The target is a bacterial DNA-binding protein, possibly a single domain of it.

Target sequence: MIEDNSWNWELRLLTRAEVEAIFGFPTRRYLEIVAGTGTGPIEIRIGRTVRYKASDVQAWIEQHRAARQP

Starting antibody Fv, numbered sequentially along its heavy (H:) and light (L:) chains, with target residues left unprefixed: VH: QVQLVQSGAEVKKPGSSVKVSCKASGGTFSARPISWVRQAPGQGLEWMGGILSLIAIKNYAQKFQGRVTITADESTSTAYMELSSLRSEDTAVYYCARSGKGYSLGAMLVWGQGTTVTVSS VL: QSVLTQPPSVSEAPRQRVTISCSGSSSNIGSGNVNWYQQLPGKAPKLLIYYNDDRASGVSDRFSGSKSGTSASLAISGLQSEDEADYYCAASGRNIPAQVFGGGTQLTVL

In silico complex, binder last:
């Protein structure tokens, strides 16, 4: 591990842009759209800042399978 | 299509270092994990370490901790693996591999052609 | 020693079906996902199966994967001579990109 402290990526907090880049969604701003309908991954809000735990995104993807490779 | 092109074969003496490059073409570079895997002659595959540069995460297999350094240069879409204090048992083919996205983040989807490193006295 | 255990070799006749087993633990297969790679002689590995049972693009439906508990299996039906290769299971745990490999299985088509 580059992080000698055994950092767990699945607990890493990600921005929407990072989630979209890493997991790959069908359209731009997909997370904004599903947030508006209440069907997206669990959000962590601190004021106006939105973050996602990598594990919550993985669980959401598993449940919905929307990020499956075409 | 996505391709990974690795640097050429190397012959090294024990105690020296080797740095292998892996240039990616096509697709997003920093958002995909890049792994390094080696294979000694007649042996199986061995994961050495990997990097996800978008969020600055690296992992090294314990066996190589302290001897391996994995880096990436986003501007050239190139990953590097440097192995120091070489021994004869480090003679192997070294592969880079890039993961996919979503369900294939944990898999090595695209592989480089391999770089043969020979360590001999 | 490889963390994941595979039989060193398997063999089967053309057009038959073979399975290759992969045994791990709760810390790898049990808590993660299994991938399968094919390595033809002299070639780089090629991804066959990811996420336990999903086929990579362009991989024949003769290849299938499964996972149960701390074990996984690759099945190859309709065996052909070009299937002669080494096959590796791998598991990704909680900490991407870290992965572990099995020792590999040499498939012979008699």
């Amino acid at each position: 591990m580059i992080e000698d402290n055994s950092w767990n990526w699945e607990l890493r907090l990600l921005t929407r842009a990072e989630v979209e880049a890493i997991f790959g969604f069908p359209t731009r701003r997909y997370l904004e759209i599903v947030a508006g309908t209440g069907t997206g991954p669990i959000e962590i809000r601190i004021g106006r800042t939105v973050r996602y735990k990598a594990s919550d995104v993985q669980a959401w993807i598993e449940q919905h399978r929307a990020a499956r490779q075409p | 299509q996505v391709q990974l092109v690795q640097s050429g074969a190397e012959v090294k003496k024990p105690g020296s270092s080797v740095k292998v490059s892996c240039k990616a073409s096509g697709g997003t570079f920093s958002a995909r994990p890049i792994s390094w895997v080696r294979q000694a002659p007649g042996q199986g595959l061995e994961w050495m370490g990997g990097i996800l540069s978008l969020i600055a995460i690296k992992n090294y297999a314990q066996k190589f901790q302290g001897r391996v350094t994995i880096t990436a240069d986003e501007s050239t879409s190139t990953a590097y693996m440097e192995l120091s204090s070489l021994r004869s048992e480090d003679t192997a083919v070294y592969y880079c591999a890039r993961s996919g996205k979503g369900y294939s983040l944990g898999a090595m989807l695209v592989w480089g052609q391999g770089t043969t490193v020979t360590v001999s006295s | 020693q490889s963390v994941l255990t595979q039989p060193p070799s398997v063999s089967e006749a053309p057009r038959q079906r073979v399975t290759i087993s992969c045994s791990g633990s709760s810390s790898n297969i049990g808590s993660g996902n299994v991938n399968w790679y094919q390595q033809l002689p002299g070639k780089a590995p090629k991804l066959l199966i990811y996420y336990n049972d999903d086929r990579a693009s362009g991989v024949s439906d003769r290849f299938s994967g499964s996972k149960s508990g701390t074990s996984a299996s690759l099945a190859i039906s309709g065996l052909q001579s070009e299937d002669e290769a080494d096959y590796y299971c791998a598991a990704s745990g909680r900490n991407i990109p870290a992965q572990v490999f099995g020792g590999g299985t040499q498939l012979t088509v008699l």

All structures and binding effects here are predicted from modelled interfaces, not measured.

## Candidate 1

H:N59K + H:S104A replaces two residues without steady target contact. Predicted binding is about preserved, and the starting design remains the reference. H:K59 reaches S6 and W7, and H:K58 gains a hydrogen bond to the I2 backbone, while H:A104 stays unengaged. The added contacts bring no evident advantage.

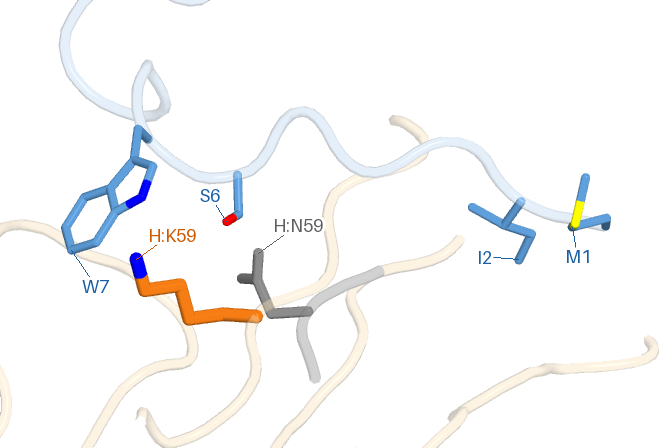
H:N59K near I2, S6 and W7, with the old side chain gray, the new one orange and target residues blue. Each close-up shows one of several predicted models, with close polar atoms joined by dashes; the discussion ignores those that don't recur across predictions.

## Candidate 2

H:L105M + L:P97L changes a CDR-H3 leucine lying against I22 and F23 and a CDR-L3 proline with no lasting contact. Introducing the pair is predicted to raise binding, and it becomes the reference. H:M105 touches W9 and F23, while L:L97 makes no steady contact. Flexible methionine may fit better between the aromatic rings, though removing proline could also help the light-chain loop.

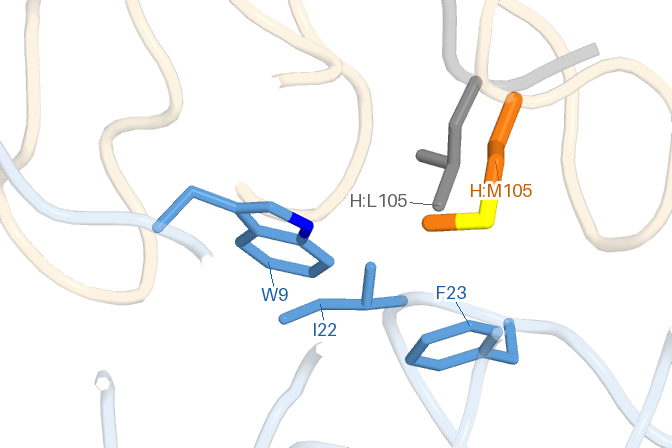
H:L105M with W9, I22 and F23.

## Candidate 3

In H:K58R + H:G106E + L:R94K, the old lysine only grazes S6, the glycine is unengaged, and the arginine forms a salt bridge with E10. The modelled association is stronger than the reference's, so all three replacements carry forward.

H:R58 lies against I2 and D4, forms a salt bridge with D4, and makes backbone hydrogen bonds with E3, N5 and W7. H:N59 and H:Y60 also bond to N5. H:E106 brushes Q58 and L:K94 keeps the E10 bridge, while H:I55 and H:I57 leave W9. Securing the target's acidic N-terminal segment is the likeliest benefit, although no replacement is tested alone.

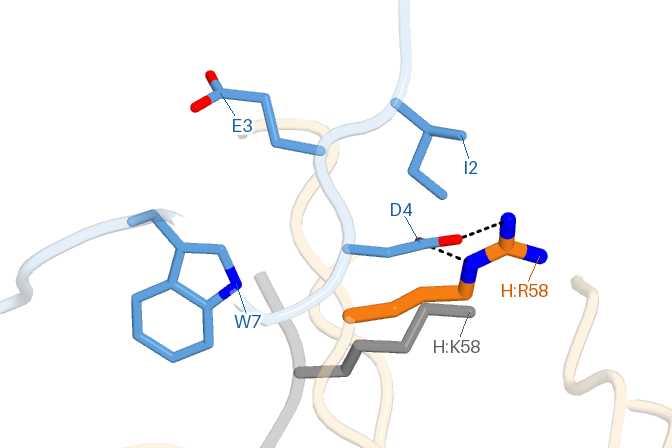
H:K58R with I2, E3, D4 and W7.

## Candidate 4

H:L54F + H:I55F alters adjacent CDR-H2 residues. Both touch E18 and I22, and H:I55 also meets L14 and hydrogen-bonds to R12 through its backbone. The variant looks like a far worse binder in the prediction. No reliable placement emerges, so its contacts are unknown. Two rigid rings may crowd a surface suited to aliphatic side chains.

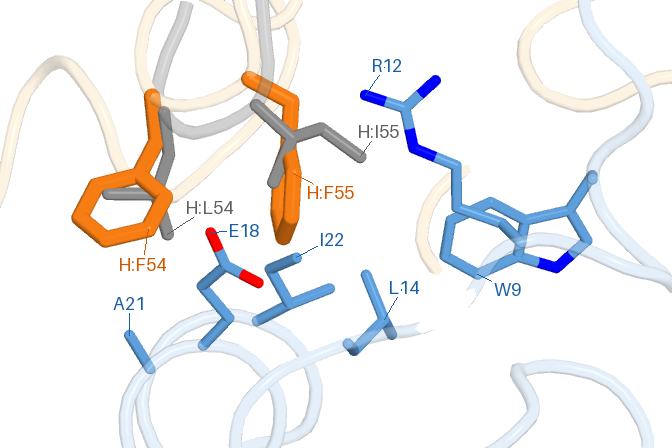
H:L54F + H:I55F laid onto the reference pose, near R12, L14, E18 and I22.

## Candidate 5

H:R32I + H:I55A + L:I96P changes an arginine bonded to the A21 backbone, the isoleucine covering L14, E18 and I22, and another against W7 and W9. The computed verdict is strongly destabilizing for binding, with no dependable pose. Isoleucine lacks arginine's side-chain hydrogen-bond donors, alanine covers less surface, and proline constrains the loop. Any of these could be responsible.

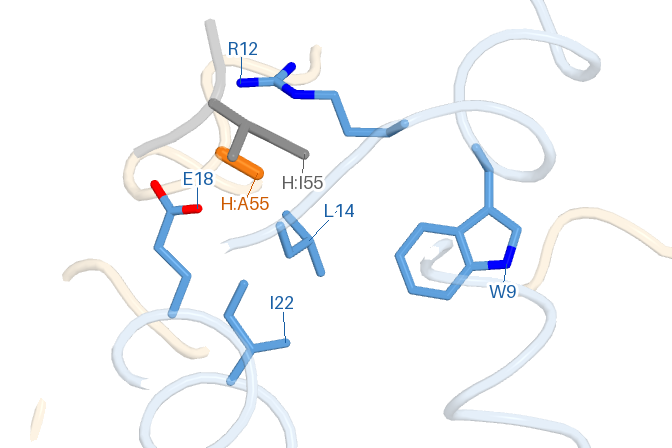
H:I55A with R12, L14, E18 and I22.

## Candidate 6

H:A31S + H:G102D + H:M105V replaces an alanine touching A21, a glycine paired backbone to backbone with F23, and the methionine against W9 and F23. We'd expect binding far weaker than the reference's, and the complex is too uncertain to read. Aspartate may obstruct the close backbone approach that glycine allows, and short, branched valine may fit the rings poorly.

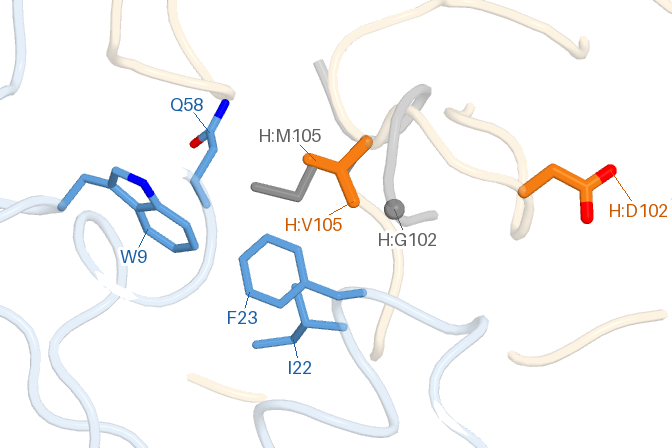
H:G102D + H:M105V with W9, I22, F23 and Q58.

## Candidate 7

H:I57G + L:Y51L replaces an isoleucine resting on W7 and a CDR-L2 tyrosine that touches E62 and R65 and hydrogen-bonds to E62. Predicted binding is severely impaired. The pose shifts, and H:G57 and L:L51 only skim W7 and R65, respectively. H:I51 and H:A56 lose I2, and H:I55 loses I22. Smaller side chains at two separate sites probably leave the interface poorly supported.

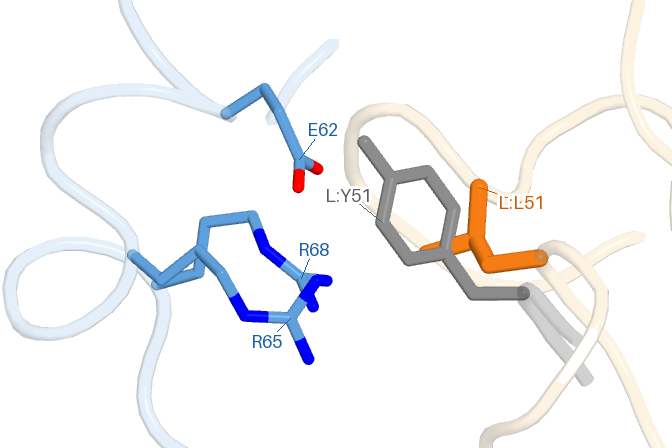
L:Y51L with E62, R65 and R68.

## Candidate 8

H:M105T + L:Y51D + L:I96W changes the methionine against W9 and F23, the tyrosine at E62 and R65, and the isoleucine against W7 and W9. Introducing these is predicted to lower binding sharply, leaving no trustworthy arrangement. Threonine offers less hydrophobic surface, aspartate may repel E62, and tryptophan may crowd the target's own tryptophans, but the effects cannot be separated.

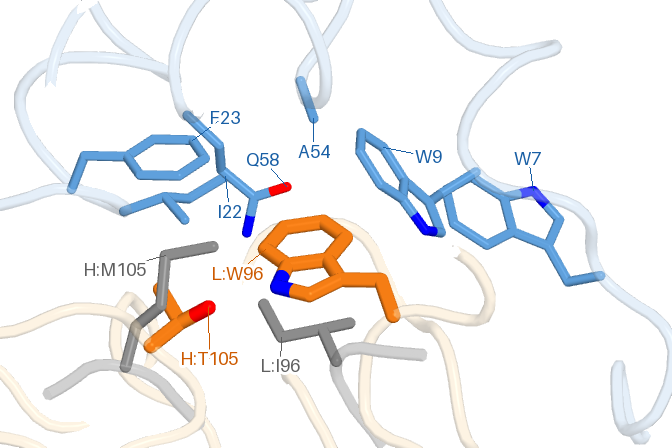
H:M105T + L:I96W with W7, W9, I22 and F23.

## Candidate 9

H:R58K + H:Y103F changes the arginine holding the N-terminal segment and a tyrosine that touches I61 and R65 and hydrogen-bonds to their backbones. The modelled association is weaker than the reference's.

H:K58 keeps only the backbone bond to W7. H:F103 contacts I61, E62 and R65 but loses the hydrogen bonds, and L:I96 leaves W7. Preserving charge and ring shape seems insufficient, suggesting that the guanidinium group, the hydroxyl or both matter.

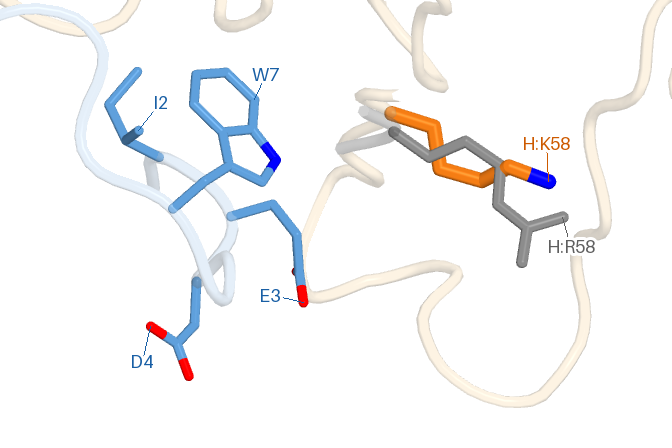
H:R58K with I2, E3, D4 and W7.

## Candidate 10

H:L52Y + L:D54N + L:I96V replaces a leucine grazing I22, an aspartate salt-bridged to R65, and the isoleucine against W7 and W9. The variant looks like a much poorer binder, with no well-defined computed pose. Asparagine removes the charge facing R65, valine shortens the tryptophan contact, and tyrosine adds bulk near I22. Each is a plausible cost.

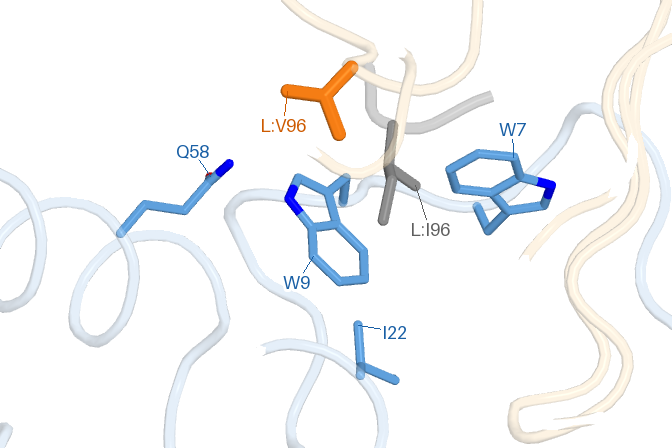
L:I96V laid onto the reference pose, near W7, W9, I22 and Q58.

## Candidate 11

H:I55F + H:A56G changes the isoleucine at R12, L14, E18 and I22, and an alanine that touches I2 and pairs with the E3 backbone. The predicted effect is strongly destabilizing, and the binding mode is unresolved. This echoes the earlier phenylalanine and alanine variants at position 55, hinting at a narrow size preference. Glycine could also loosen the pairing with E3.

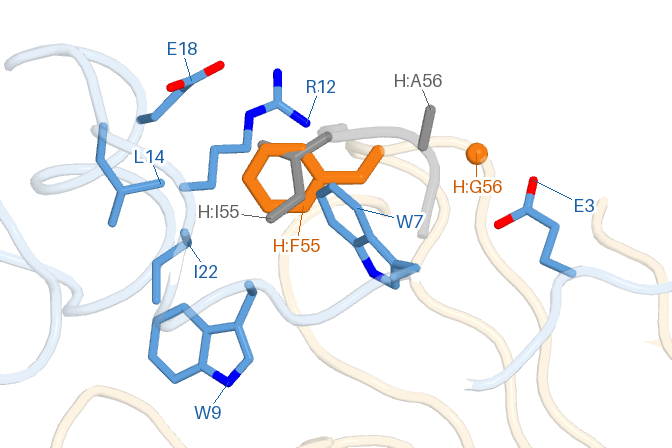
H:I55F + H:A56G with E3, R12, L14, E18 and I22.

## Candidate 12

H:S30R + H:S99T + H:M108L changes three residues with no steady hold on the target. We'd expect binding stronger than the reference's, and this candidate takes its place.

The new residues also make no steady contact. Elsewhere, H:R32 now touches I22 and bonds to its backbone, and H:L52 settles against I22, while L:Y51 loses its hydrogen bond to E62. The replacements may adjust loop positions, but direct contacts do not explain the gain.

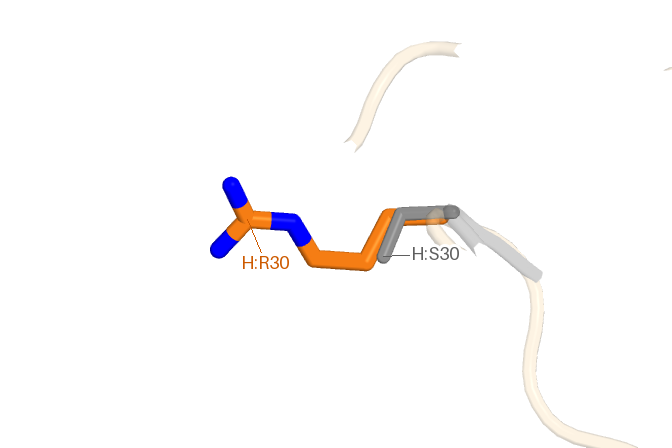
H:S30R, with no target residue close enough to draw.

## Candidate 13

H:A56L + H:M105W + L:K94Q replaces the alanine at I2 and E3, the methionine against F23, and a lysine that now forms a salt bridge with E62. Predicted binding is greatly impaired, and no credible pose results. Leucine and tryptophan may overfill their sites, while glutamine gives up the charge pairing.

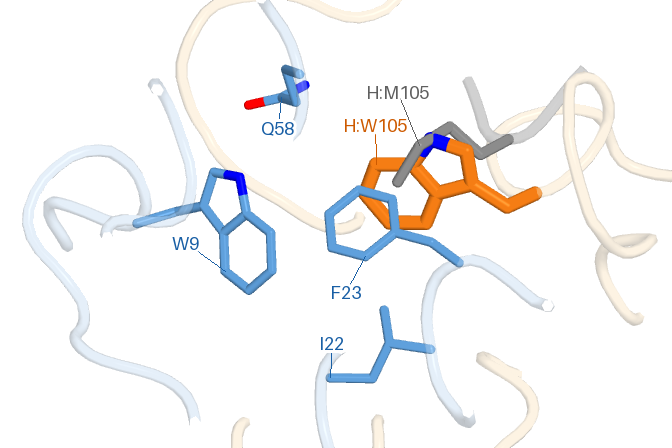
H:M105W with W9, I22, F23 and Q58.

## Candidate 14

H:I57T + H:R58H changes the isoleucine on W7 and the arginine that bridges to D4 and bonds along the N-terminal backbone. Introducing the pair is predicted to lower binding substantially. H:T57 keeps W7 and adds a hydrogen bond to R12, but H:H58 merely brushes W7. H:I51 loses I2, and H:I55 loses L14 and I22. Shorter, mostly neutral histidine probably cannot hold the segment as arginine does.

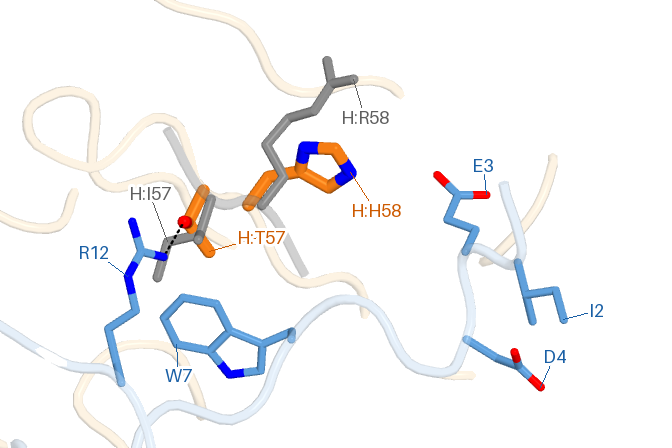
H:I57T + H:R58H with I2, E3, D4, W7 and R12.

## Candidate 15

H:I57M + H:R58S + L:L97F changes the same heavy-chain pair, plus a leucine that now rests against W7. The modelled association is far weaker than the reference's. H:M57 moves to W9, H:S58 only grazes N5 and S6, and L:F97 has no steady contact. H:I51 and H:A56 lose I2, and H:I55 loses I22. Release of the N-terminal segment again seems a likely cause.

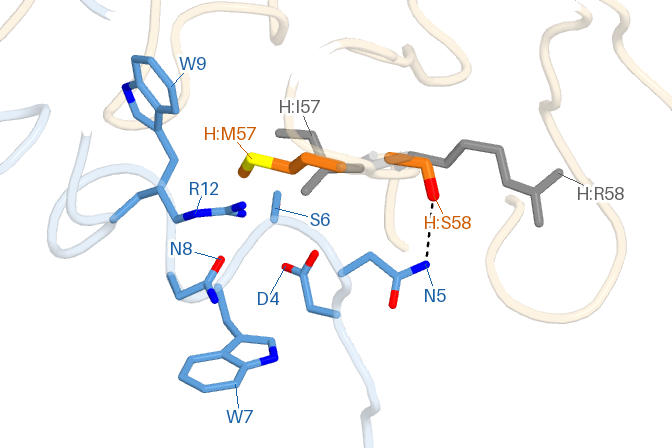
H:I57M + H:R58S with D4, N5, S6, W7 and W9.

## Final design

Candidate 12 is the best overall, with a confidently modelled interface and predicted binding far better than the start's. It carries H:S30R + H:K58R + H:S99T + H:L105M + H:G106E + H:M108L + L:R94K + L:P97L.

Final sequence: VH: QVQLVQSGAEVKKPGSSVKVSCKASGGTFRARPISWVRQAPGQGLEWMGGILSLIAIRNYAQKFQGRVTITADESTSTAYMELSSLRSEDTAVYYCARTGKGYSMEALLVWGQGTTVTVSS VL: QSVLTQPPSVSEAPRQRVTISCSGSSSNIGSGNVNWYQQLPGKAPKLLIYYNDDRASGVSDRFSGSKSGTSASLAISGLQSEDEADYYCAASGKNILAQVFGGGTQLTVL

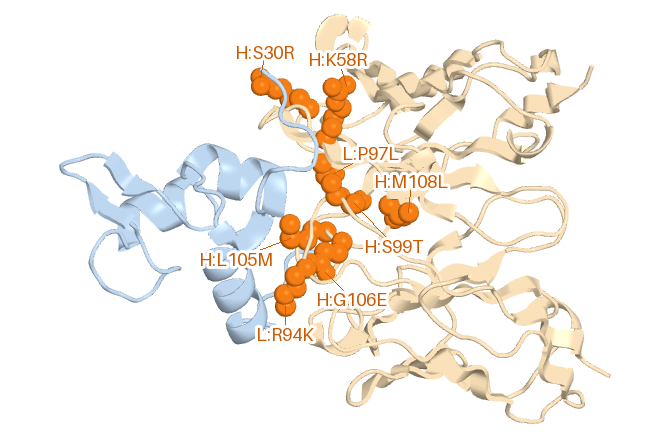
The final complex, with the target pale blue, the binder pale orange and side chains that differ from the start as orange spheres.

## What the target wants

Every candidate combines replacements, so preferences at single positions are inferences.

Along the N-terminal segment, the predictions favor arginine at H:58 for D4, with H:A56, H:R58 and H:Y60 making backbone bonds. W7 and W9 suit aliphatic partners: H:I57 and L:L97 at W7, and L:I96 at both.

Around L14 to F23, they favor medium-sized hydrophobic residues at H:L52, H:L54 and H:I55, and flexible methionine at H:105. H:R32 and H:G102 supply hydrogen bonds to the target backbone.

From Q58 to R65, they favor tyrosines at H:103 and L:51, with H:E106 bonding to Q58. Charges are complementary here, with L:K94 facing E62 and L:D53 and L:D54 facing R65.

The predictions argue against aromatic bulk at H:54, H:55, H:105 or L:96, against shrinking the hydrophobic contacts, and against removing these charges or the H:Y103 hydroxyl. Even conservative swaps deserve caution at the interface, while positions without direct contact remain worth exploring.